# Minibinder edits against a DNA-packaging protein from Lactobacillaceae

Target, DNA-packaging protein (possibly one domain of it): MTDLLNEEQFATLKNYCKIDQSFDDDVLKQLVDSGSMEIARAIDTDLTPAELIKDSRFFVALMKYVEEDYYYRGTGSEVMRFPLQNTTVVNVINQLRTELGSDEQ

Starting binder: QSLRASYIYVISGFLEAAGRFNESYLERLQSMSDEELAEIFERFMEIPDMDPDDYEELIRLLDQ

Co-folded model of the target and the binder:
């Protein structure tokens, strides 16, 4: 499978999550795959992450999604929320739904 | 191609997601040093949900 994120994007994600080691790289890639699919599905079920990753807003939403999933895996947070409830993620989903034409009236 | 390009891309994405993007901000980001970009990137990344005051502070830096 071709990686969704190029090397620079993956490094940016790791910097965002404050990860300075490589032991979790495979986990992060799995979270990227699952998170990108969940966000893409929320935007339009006919669009793929590969089509959407060209938009910087989608990448930003994905980073927020992955950070929340990664953090959640560590401690079982008392204020555990689905990543799709993050304000930035919700904003991006709404913007892209409007621009890319989901037909859900 | 560089980390610099990724930071500009991300910062612009945050501004667009907040409805605060302006092309002059992109030009300003493109003129900044790598160190300045990294500092801005870290500000965005350390605040899980930026409030309007956080965005105003960033925009003030971009308007200088």
């Amino acid at each position: 499978m071709t990686d969704l994120l190029n090397e620079e994007q993956f490094a940016t994600l790791k910097n965002y999550c404050k990860i300075d080691q490589s032991f979790d790289d495979d986990v992060l890639k799995q979270l990227v795959d699952s998170g990108s699919m969940e966000i893409a599905r929320a935007i339009d079920t006919d669009l793929t992450p590969a089509e959407l990753i060209k938009d910087s807003r989608f990448f930003v939403a994905l980073m927020k999604y992955v950070e929340e999933d990664y953090y959640y895996r560590g401690t079982g947070s008392e204020v555990m929320r689905f990543p799709l409830q993050n304000t930035t993620v919700v904003n991006v989903i709404n913007q892209l739904r409007t621009e890319l034409g989901s037909d859900e009236q | 191609q560089s980390l610099r390009a990724s930071y500009i891309y991300v910062i612009s994405g945050f501004l667009e997601a907040a409805g605060r993007f302006n092309e002059s901000y992109l030009e300003r980001l493109q003129s900044m040093s790598d160190e300045e970009l990294a500092e801005i990137f870290e500000r965005f990344m350390e605040i899980p949900d930026m409030d309007p005051d956080d965005y105003e502070e960033l925009i003030r830096l971009l308007d200088q």

The structures and binding effects on this page were all computed; none was measured in an experiment.

## S6->A/D49->E

For S6->A/D49->E, binding to the target was predicted to be much lower, so neither edit was kept. Binder S6, on helix 1, had only slight contact with target E8, Q9 and T12. D49, in a loop, hydrogen-bonded to target T87. The mutant had no reliable modelled pose, so its new contacts can't be read. Glutamate keeps aspartate's charge but is longer, which may not have suited the spot by T87. The two edits can't be separated.

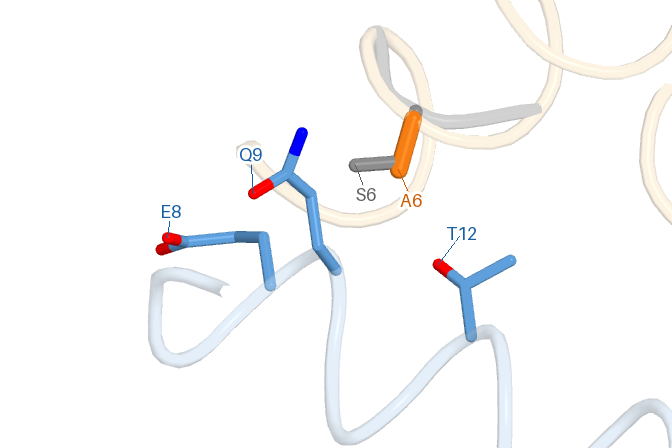
S6->A laid onto the earlier design's pose, near target E8, Q9 and T12 (old side chain gray, new one orange, target residues blue). Dashes in these pictures mark polar contacts in a single prediction; some don't hold up in repeat predictions, and the text doesn't count them.

## F14->K/F41->L

Regarding the target, the F14->K/F41->L mutant was predicted to be a far worse binder than the best design so far, which stayed in place. On helix 1, F14 packed against target V60 and K64; on helix 3, F41 packed against T12 and Y16. The model gave no dependable pose for the mutant. Lysine at 14 probably put a positive charge near K64, itself positive, while leucine at 41 gave up an aromatic ring. Which edit cost more is unknown.

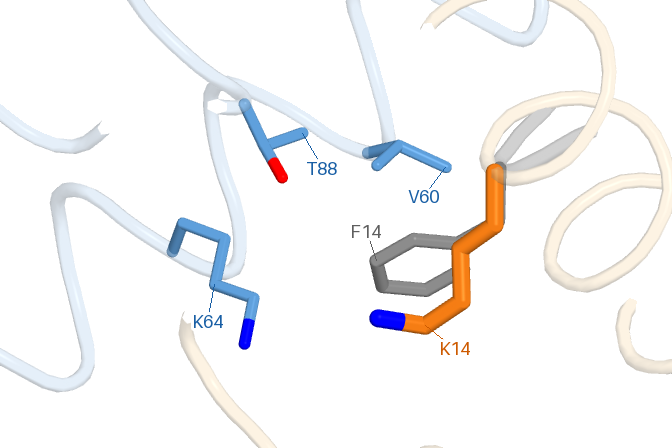
F14->K laid onto the earlier design's pose, with target V60, K64 and T88.

## F14->Y/E16->Y

In the F14->Y/E16->Y mutant, recognition of the target was predicted to be about as good as before, and the best design so far was left unchanged. Y14 still packed against V60 and K64 and added a hydrogen bond to K64. Y16 kept its packing on R57 and its backbone hydrogen bond to Q95, but the salt bridge from E16 to R57 was gone, along with a like-charge clash with target D55. These gains and losses may have roughly cancelled.

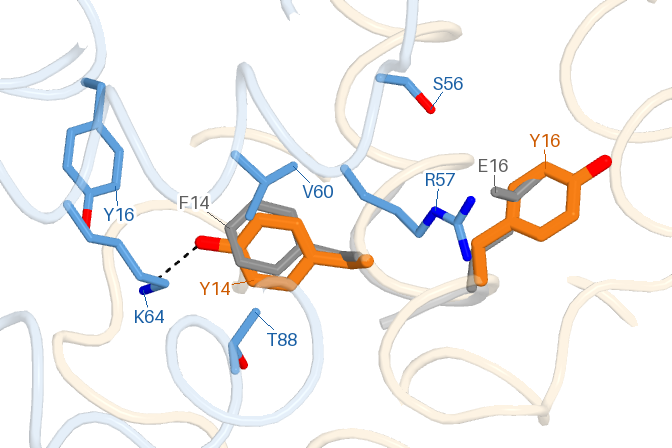
F14->Y and E16->Y, with target Y16, S56, R57, V60, K64 and T88.

## Q1->Y/F41->M/I47->M

Scoring Q1->Y/F41->M/I47->M suggested poorer binding to the target, and the edits were dropped. Q1 had no steady contact with the target, and I47, in a loop, had only a slight one with K64. F41 was the real contact, packed against T12 and Y16. No trustworthy pose came out for the mutant. Methionine is greasy but not aromatic, so losing the ring beside Y16 may have hurt, as it may have with leucine; the other two edits could also have contributed.

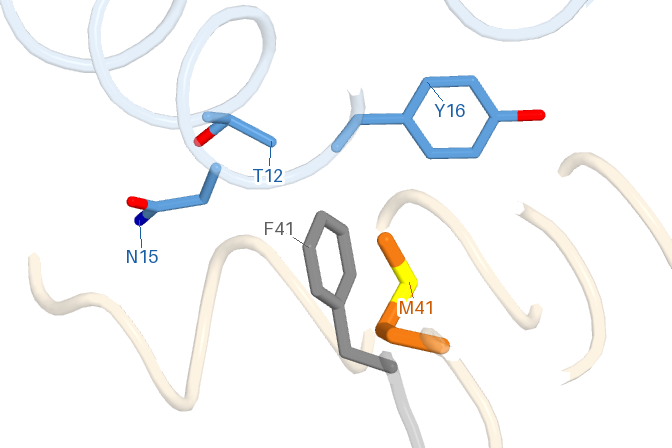
F41->M, with target T12, N15 and Y16.

## Q1->E/D49->Y

Q1->E/D49->Y, compared with the best design so far, was predicted to reduce affinity for the target by a large margin. It was not carried forward. Q1 had no steady target contact to lose, whereas D49 hydrogen-bonded to T87. The mutant's pose was too uncertain to show what replaced that bond. Tyrosine is much bulkier than aspartate and has no negative charge; either difference could matter here, though the edit at position 1 was never tested apart from it.

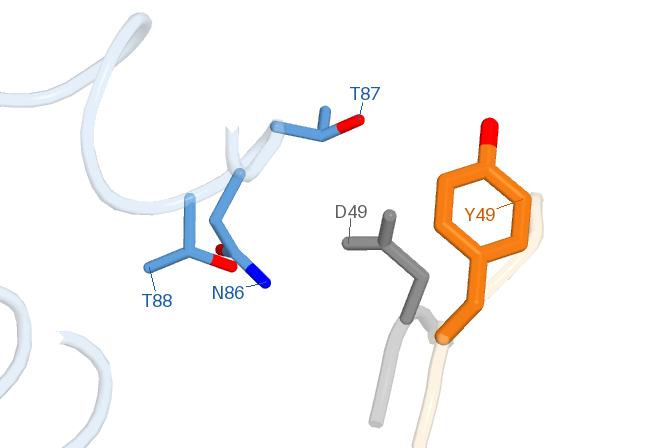
D49->Y laid onto the earlier design's pose, with target N86, T87 and T88.

## V10->N/I47->M

The sequence containing V10->N/I47->M was predicted to bind the target much more loosely, so the best design so far stood. V10, on helix 1, packed against target F59 and M63, both hydrophobic. I47 touched K64 only lightly. With no settled pose for the mutant, the contacts of N10 are unknown. A polar asparagine is a likely poor match for that greasy pair, but the methionine came along with it and may share the blame.

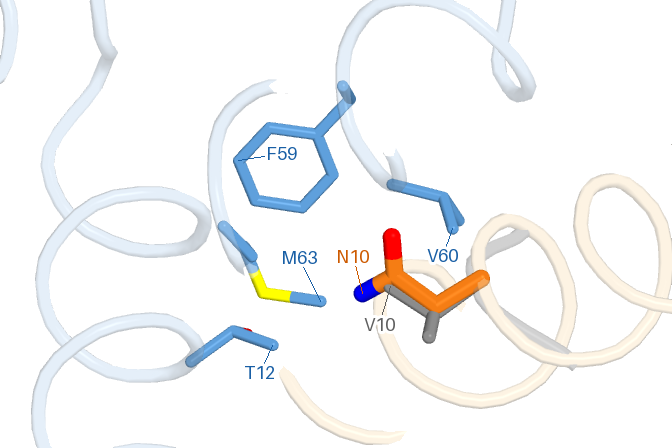
V10->N laid onto the earlier design's pose, with target T12, F59, V60 and M63.

## Y9->F/E42->H

For Y9->F/E42->H, binding to the target was predicted to be higher, and both edits were carried forward. Y9, on helix 1, had hydrogen-bonded to the backbone of target I53, K54, D55 and S56 while packing on S56 and F59. F9 lost those bonds but kept the packing and added D55. On helix 3, E42 had no steady contact; H42 packed against N15. Nearby, E46 now packed on Y16. The ring at 9 seems to matter more than its hydroxyl, though H42 may account for some of the gain.

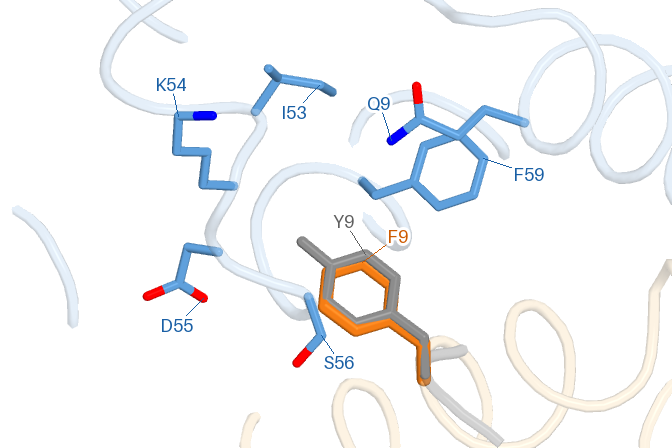
Y9->F, with target Q9, I53, K54, D55, S56 and F59.

## G13->L

Regarding the target, the G13->L mutant was predicted to be a far worse binder than the best design so far, and the glycine stayed. G13 sits on helix 1, just grazing target S56, R57 and V60. The modelled pose of the mutant was not reliable. This was a lone edit, so the loss belongs to it. Leucine is much larger than glycine, and there was probably no room for it so close to the target.

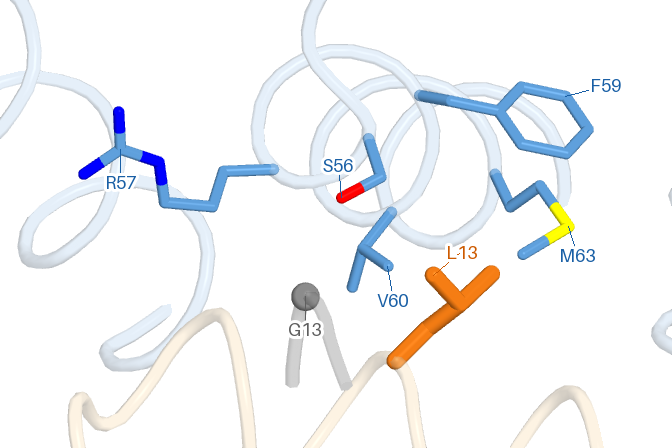
G13->L, with target S56, R57, F59, V60 and M63.

## S2->Y/F9->L

In the S2->Y/F9->L mutant, recognition of the target was predicted to be much poorer, and neither edit was adopted. S2, in the loop before helix 1, made slight contact with E8. F9 packed against D55, S56 and F59. No pose could be trusted for the mutant. Leucine is hydrophobic but lacks the flat ring that could pair with F59, a plausible cost. Tyrosine at 2 is a second suspect that this mutant can't rule out.

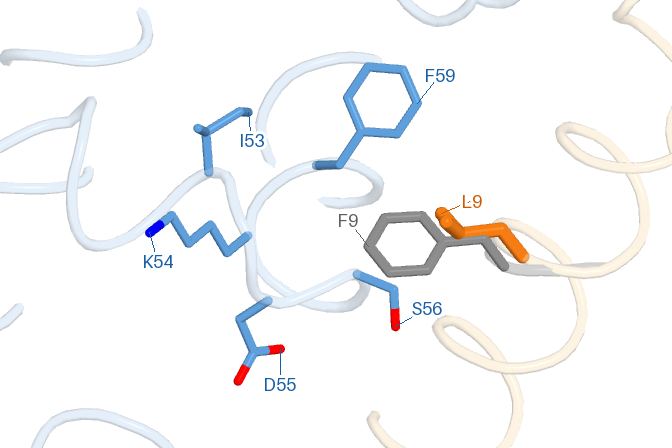
F9->L, with target I53, K54, D55, S56 and F59.

## S6->R

Scoring S6->R suggested far poorer binding to the target, so S6 was retained. In the best design so far, S6 packed on target E8 and hydrogen-bonded to T12. The mutant's placement was not resolved with any confidence. Arginine's charge is opposite to that of E8, so charge alone doesn't explain the loss. Its size is the likelier problem at a position held by a small residue. Here the edit was made alone.

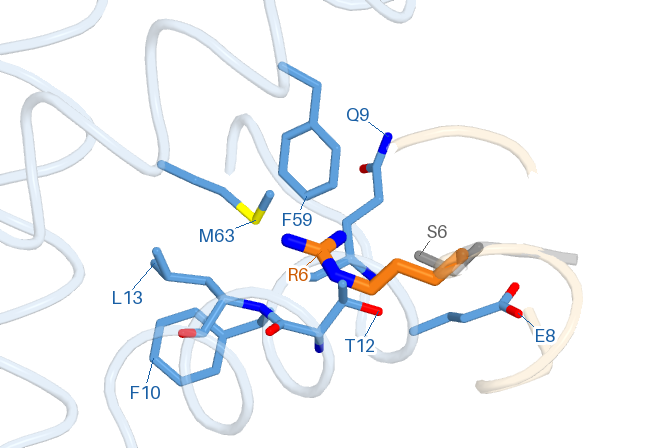
S6->R laid onto the earlier design's pose, with target E8, Q9, F10, T12, L13, F59 and M63.

## R4->L/F9->N/A17->G

R4->L/F9->N/A17->G, compared with the best design so far, was predicted to reduce affinity for the target severely, and none of the three was kept. R4 had little contact beyond a touch on E8. F9 packed on D55, S56 and F59, and A17 made backbone hydrogen bonds to N91 and Q95. The pose was again unreliable. Asparagine has no aromatic ring to offer F59, and glycine can loosen a helix, but the loss can't be divided among the edits.

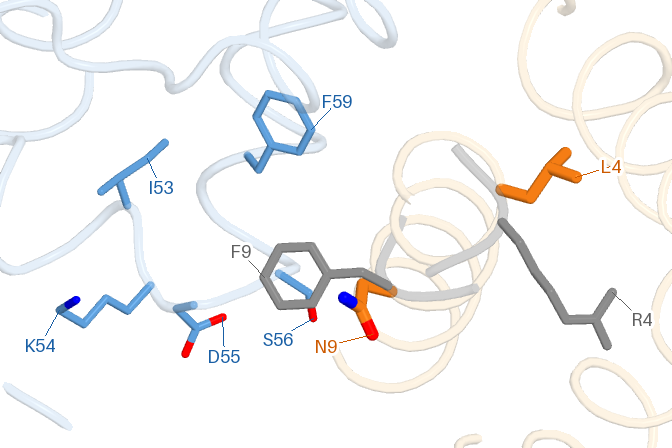
F9->N and R4->L laid onto the earlier design's pose, with target I53, K54, D55, S56 and F59.

## L3->V/F9->L

The sequence containing L3->V/F9->L was predicted to bind the target more loosely, and the best design so far held. This time the pose was readable. L3 had packed on E8; the shorter V3 only brushed N15. L9 still packed on S56 and F59 but lost D55. Elsewhere, S6 no longer packed on E8, nor Y7 on T12. Both new side chains are smaller than the old ones, which may explain the thinner contact around helix 1.

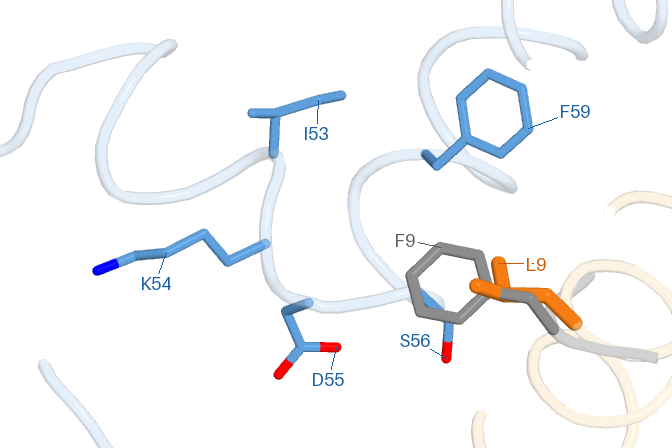
F9->L, with target I53, K54, D55, S56 and F59.

## P48->D

For P48->D, binding to the target was predicted to be higher, and D48 joined the best design so far. P48, in the loop after helix 3, had lightly touched N86. D48 lightly touched K64, N86, T87 and T88. Its negative charge near K64 probably helps, and the neighbouring residues are polar. Other contacts shifted too: L3 packed on A11 and N15, while Y7 lost its packing on T12. As the only edit, P48->D accounts for the gain.

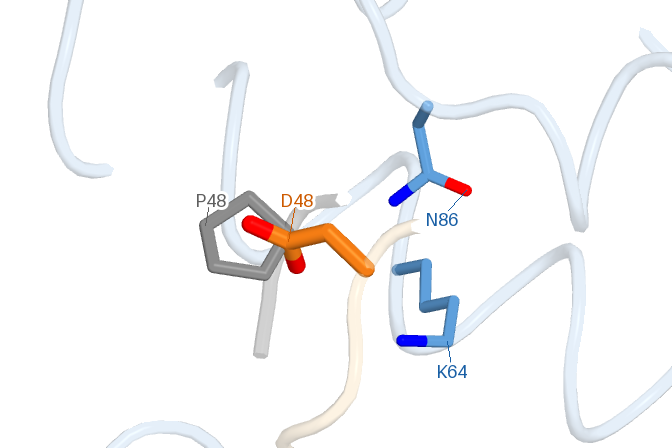
P48->D, with target K64 and N86.

## L3->Y

Regarding the target, the L3->Y mutant was predicted to be a far worse binder than the best design so far, so the leucine remained. L3 had packed against target A11 and N15; Y3 packed against T12 instead. The hydrogen bond from D49 to T87, at the other end of the interface, also disappeared. Tyrosine is larger than leucine and may not fit the same place, but the contacts alone don't account for so large a drop.

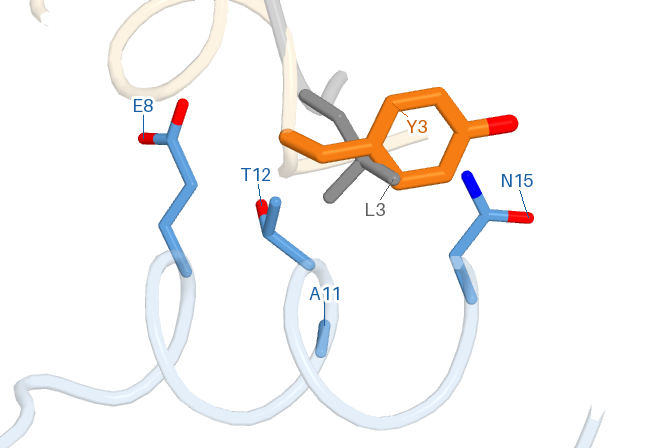
L3->Y, with target E8, A11, T12 and N15.

## M45->V

In the M45->V mutant, recognition of the target was predicted to be poorer, and M45 was kept. On helix 3, M45 had packed against Y16, V60, M63 and K64, with a backbone hydrogen bond to K64. V45 reached only Y16, and the backbone bond was lost. Y7 regained its packing on T12, which evidently didn't make up the difference. Valine is shorter than methionine, the simplest explanation for the missing contacts.

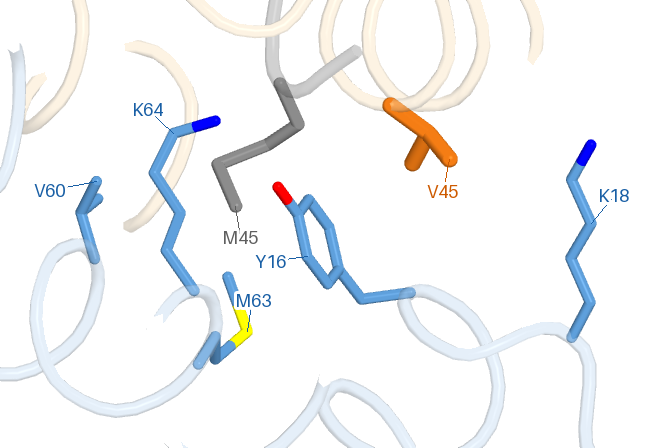
M45->V, with target Y16, K18, V60, M63 and K64.

## Q1->Y/F9->S/I47->E

Scoring Q1->Y/F9->S/I47->E suggested poorer binding to the target, and the edits went no further. Y1 packed on E8 just as Q1 had. F9 had packed on K54, D55, S56 and F59; S9 kept only its backbone hydrogen bond to S56. E47 lost the backbone bond that I47 made to K64 and merely grazed that residue. The small, polar serine probably gave up most of the contact at 9, though the edit at 47 may also have cost something.

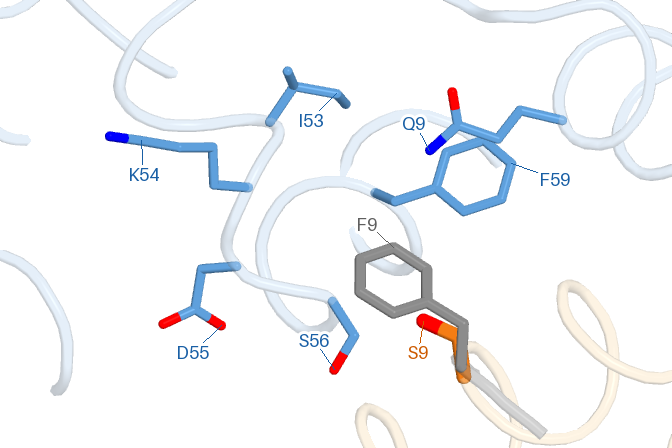
F9->S, with target Q9, I53, K54, D55, S56 and F59.

## A17->I/S24->A/A38->E

A17->I/S24->A/A38->E, compared with the best design so far, was predicted to enhance affinity for the target greatly, and all three edits were taken up. A17, on helix 1, had packed on R57. I17 packed on both R57 and V92 and made a backbone hydrogen bond to Q95. Position 24 had no steady contact before or after, and E38 only brushed N15. The larger hydrophobic side chain at 17 is the most visible improvement, but the edits weren't tested singly.

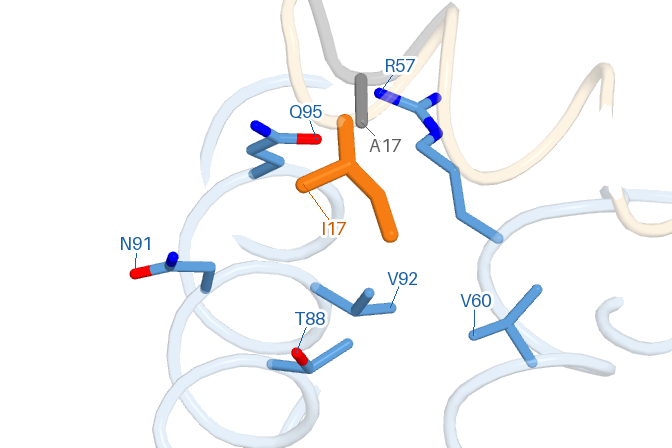
A17->I, with target R57, V60, T88, N91, V92 and Q95.

## Final design

The last mutant is the overall best, predicted to bind far better than the start. It carries Y9->F, A17->I, S24->A, A38->E, E42->H and P48->D.

Final binder: QSLRASYIFVISGFLEIAGRFNEAYLERLQSMSDEELEEIFHRFMEIDDMDPDDYEELIRLLDQ

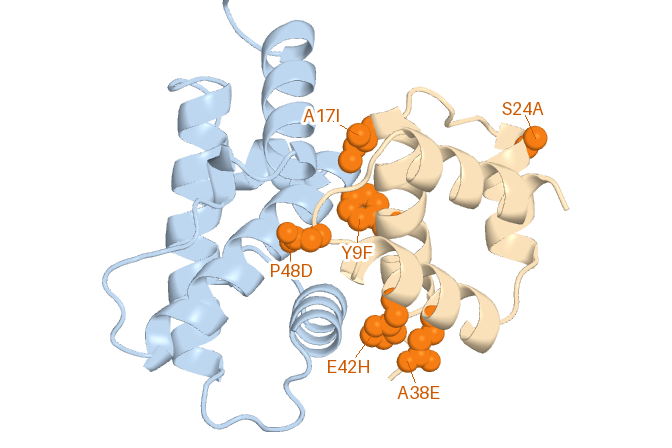
The whole final complex, with the target pale blue, the binder pale orange, and side chains that differ from the start as orange spheres.

## What this target wants from a binder

The predictions favor a helix 1 with a hydrophobic, largely aromatic face. Position 9 wants an aromatic ring against target S56 and F59: phenylalanine was in the better designs, and leucine, asparagine and serine all came with losses, though always alongside other edits. V10 faces F59 and M63, where asparagine looks unsuitable. At 14, an aromatic residue beside V60 is favored; tyrosine was tolerated, while lysine came with a large loss. Isoleucine at 17, near R57 and V92, looks promising but unproven on its own.

Size matters where the helix runs close to the target. Position 13 should stay glycine, and position 6 should stay a small polar serine near E8 and T12. Leucine suits position 3 better than tyrosine, and probably better than valine.

On helix 3, F41 against T12 and Y16 should probably stay aromatic, and M45 should keep its length. In the loop that follows, aspartate at 48 is favored near K64, and aspartate at 49 by T87 looks hard to replace, even with glutamate.

Avoid bulk at 6 and 13, polar side chains at 9 and 10, and positive charge near K64.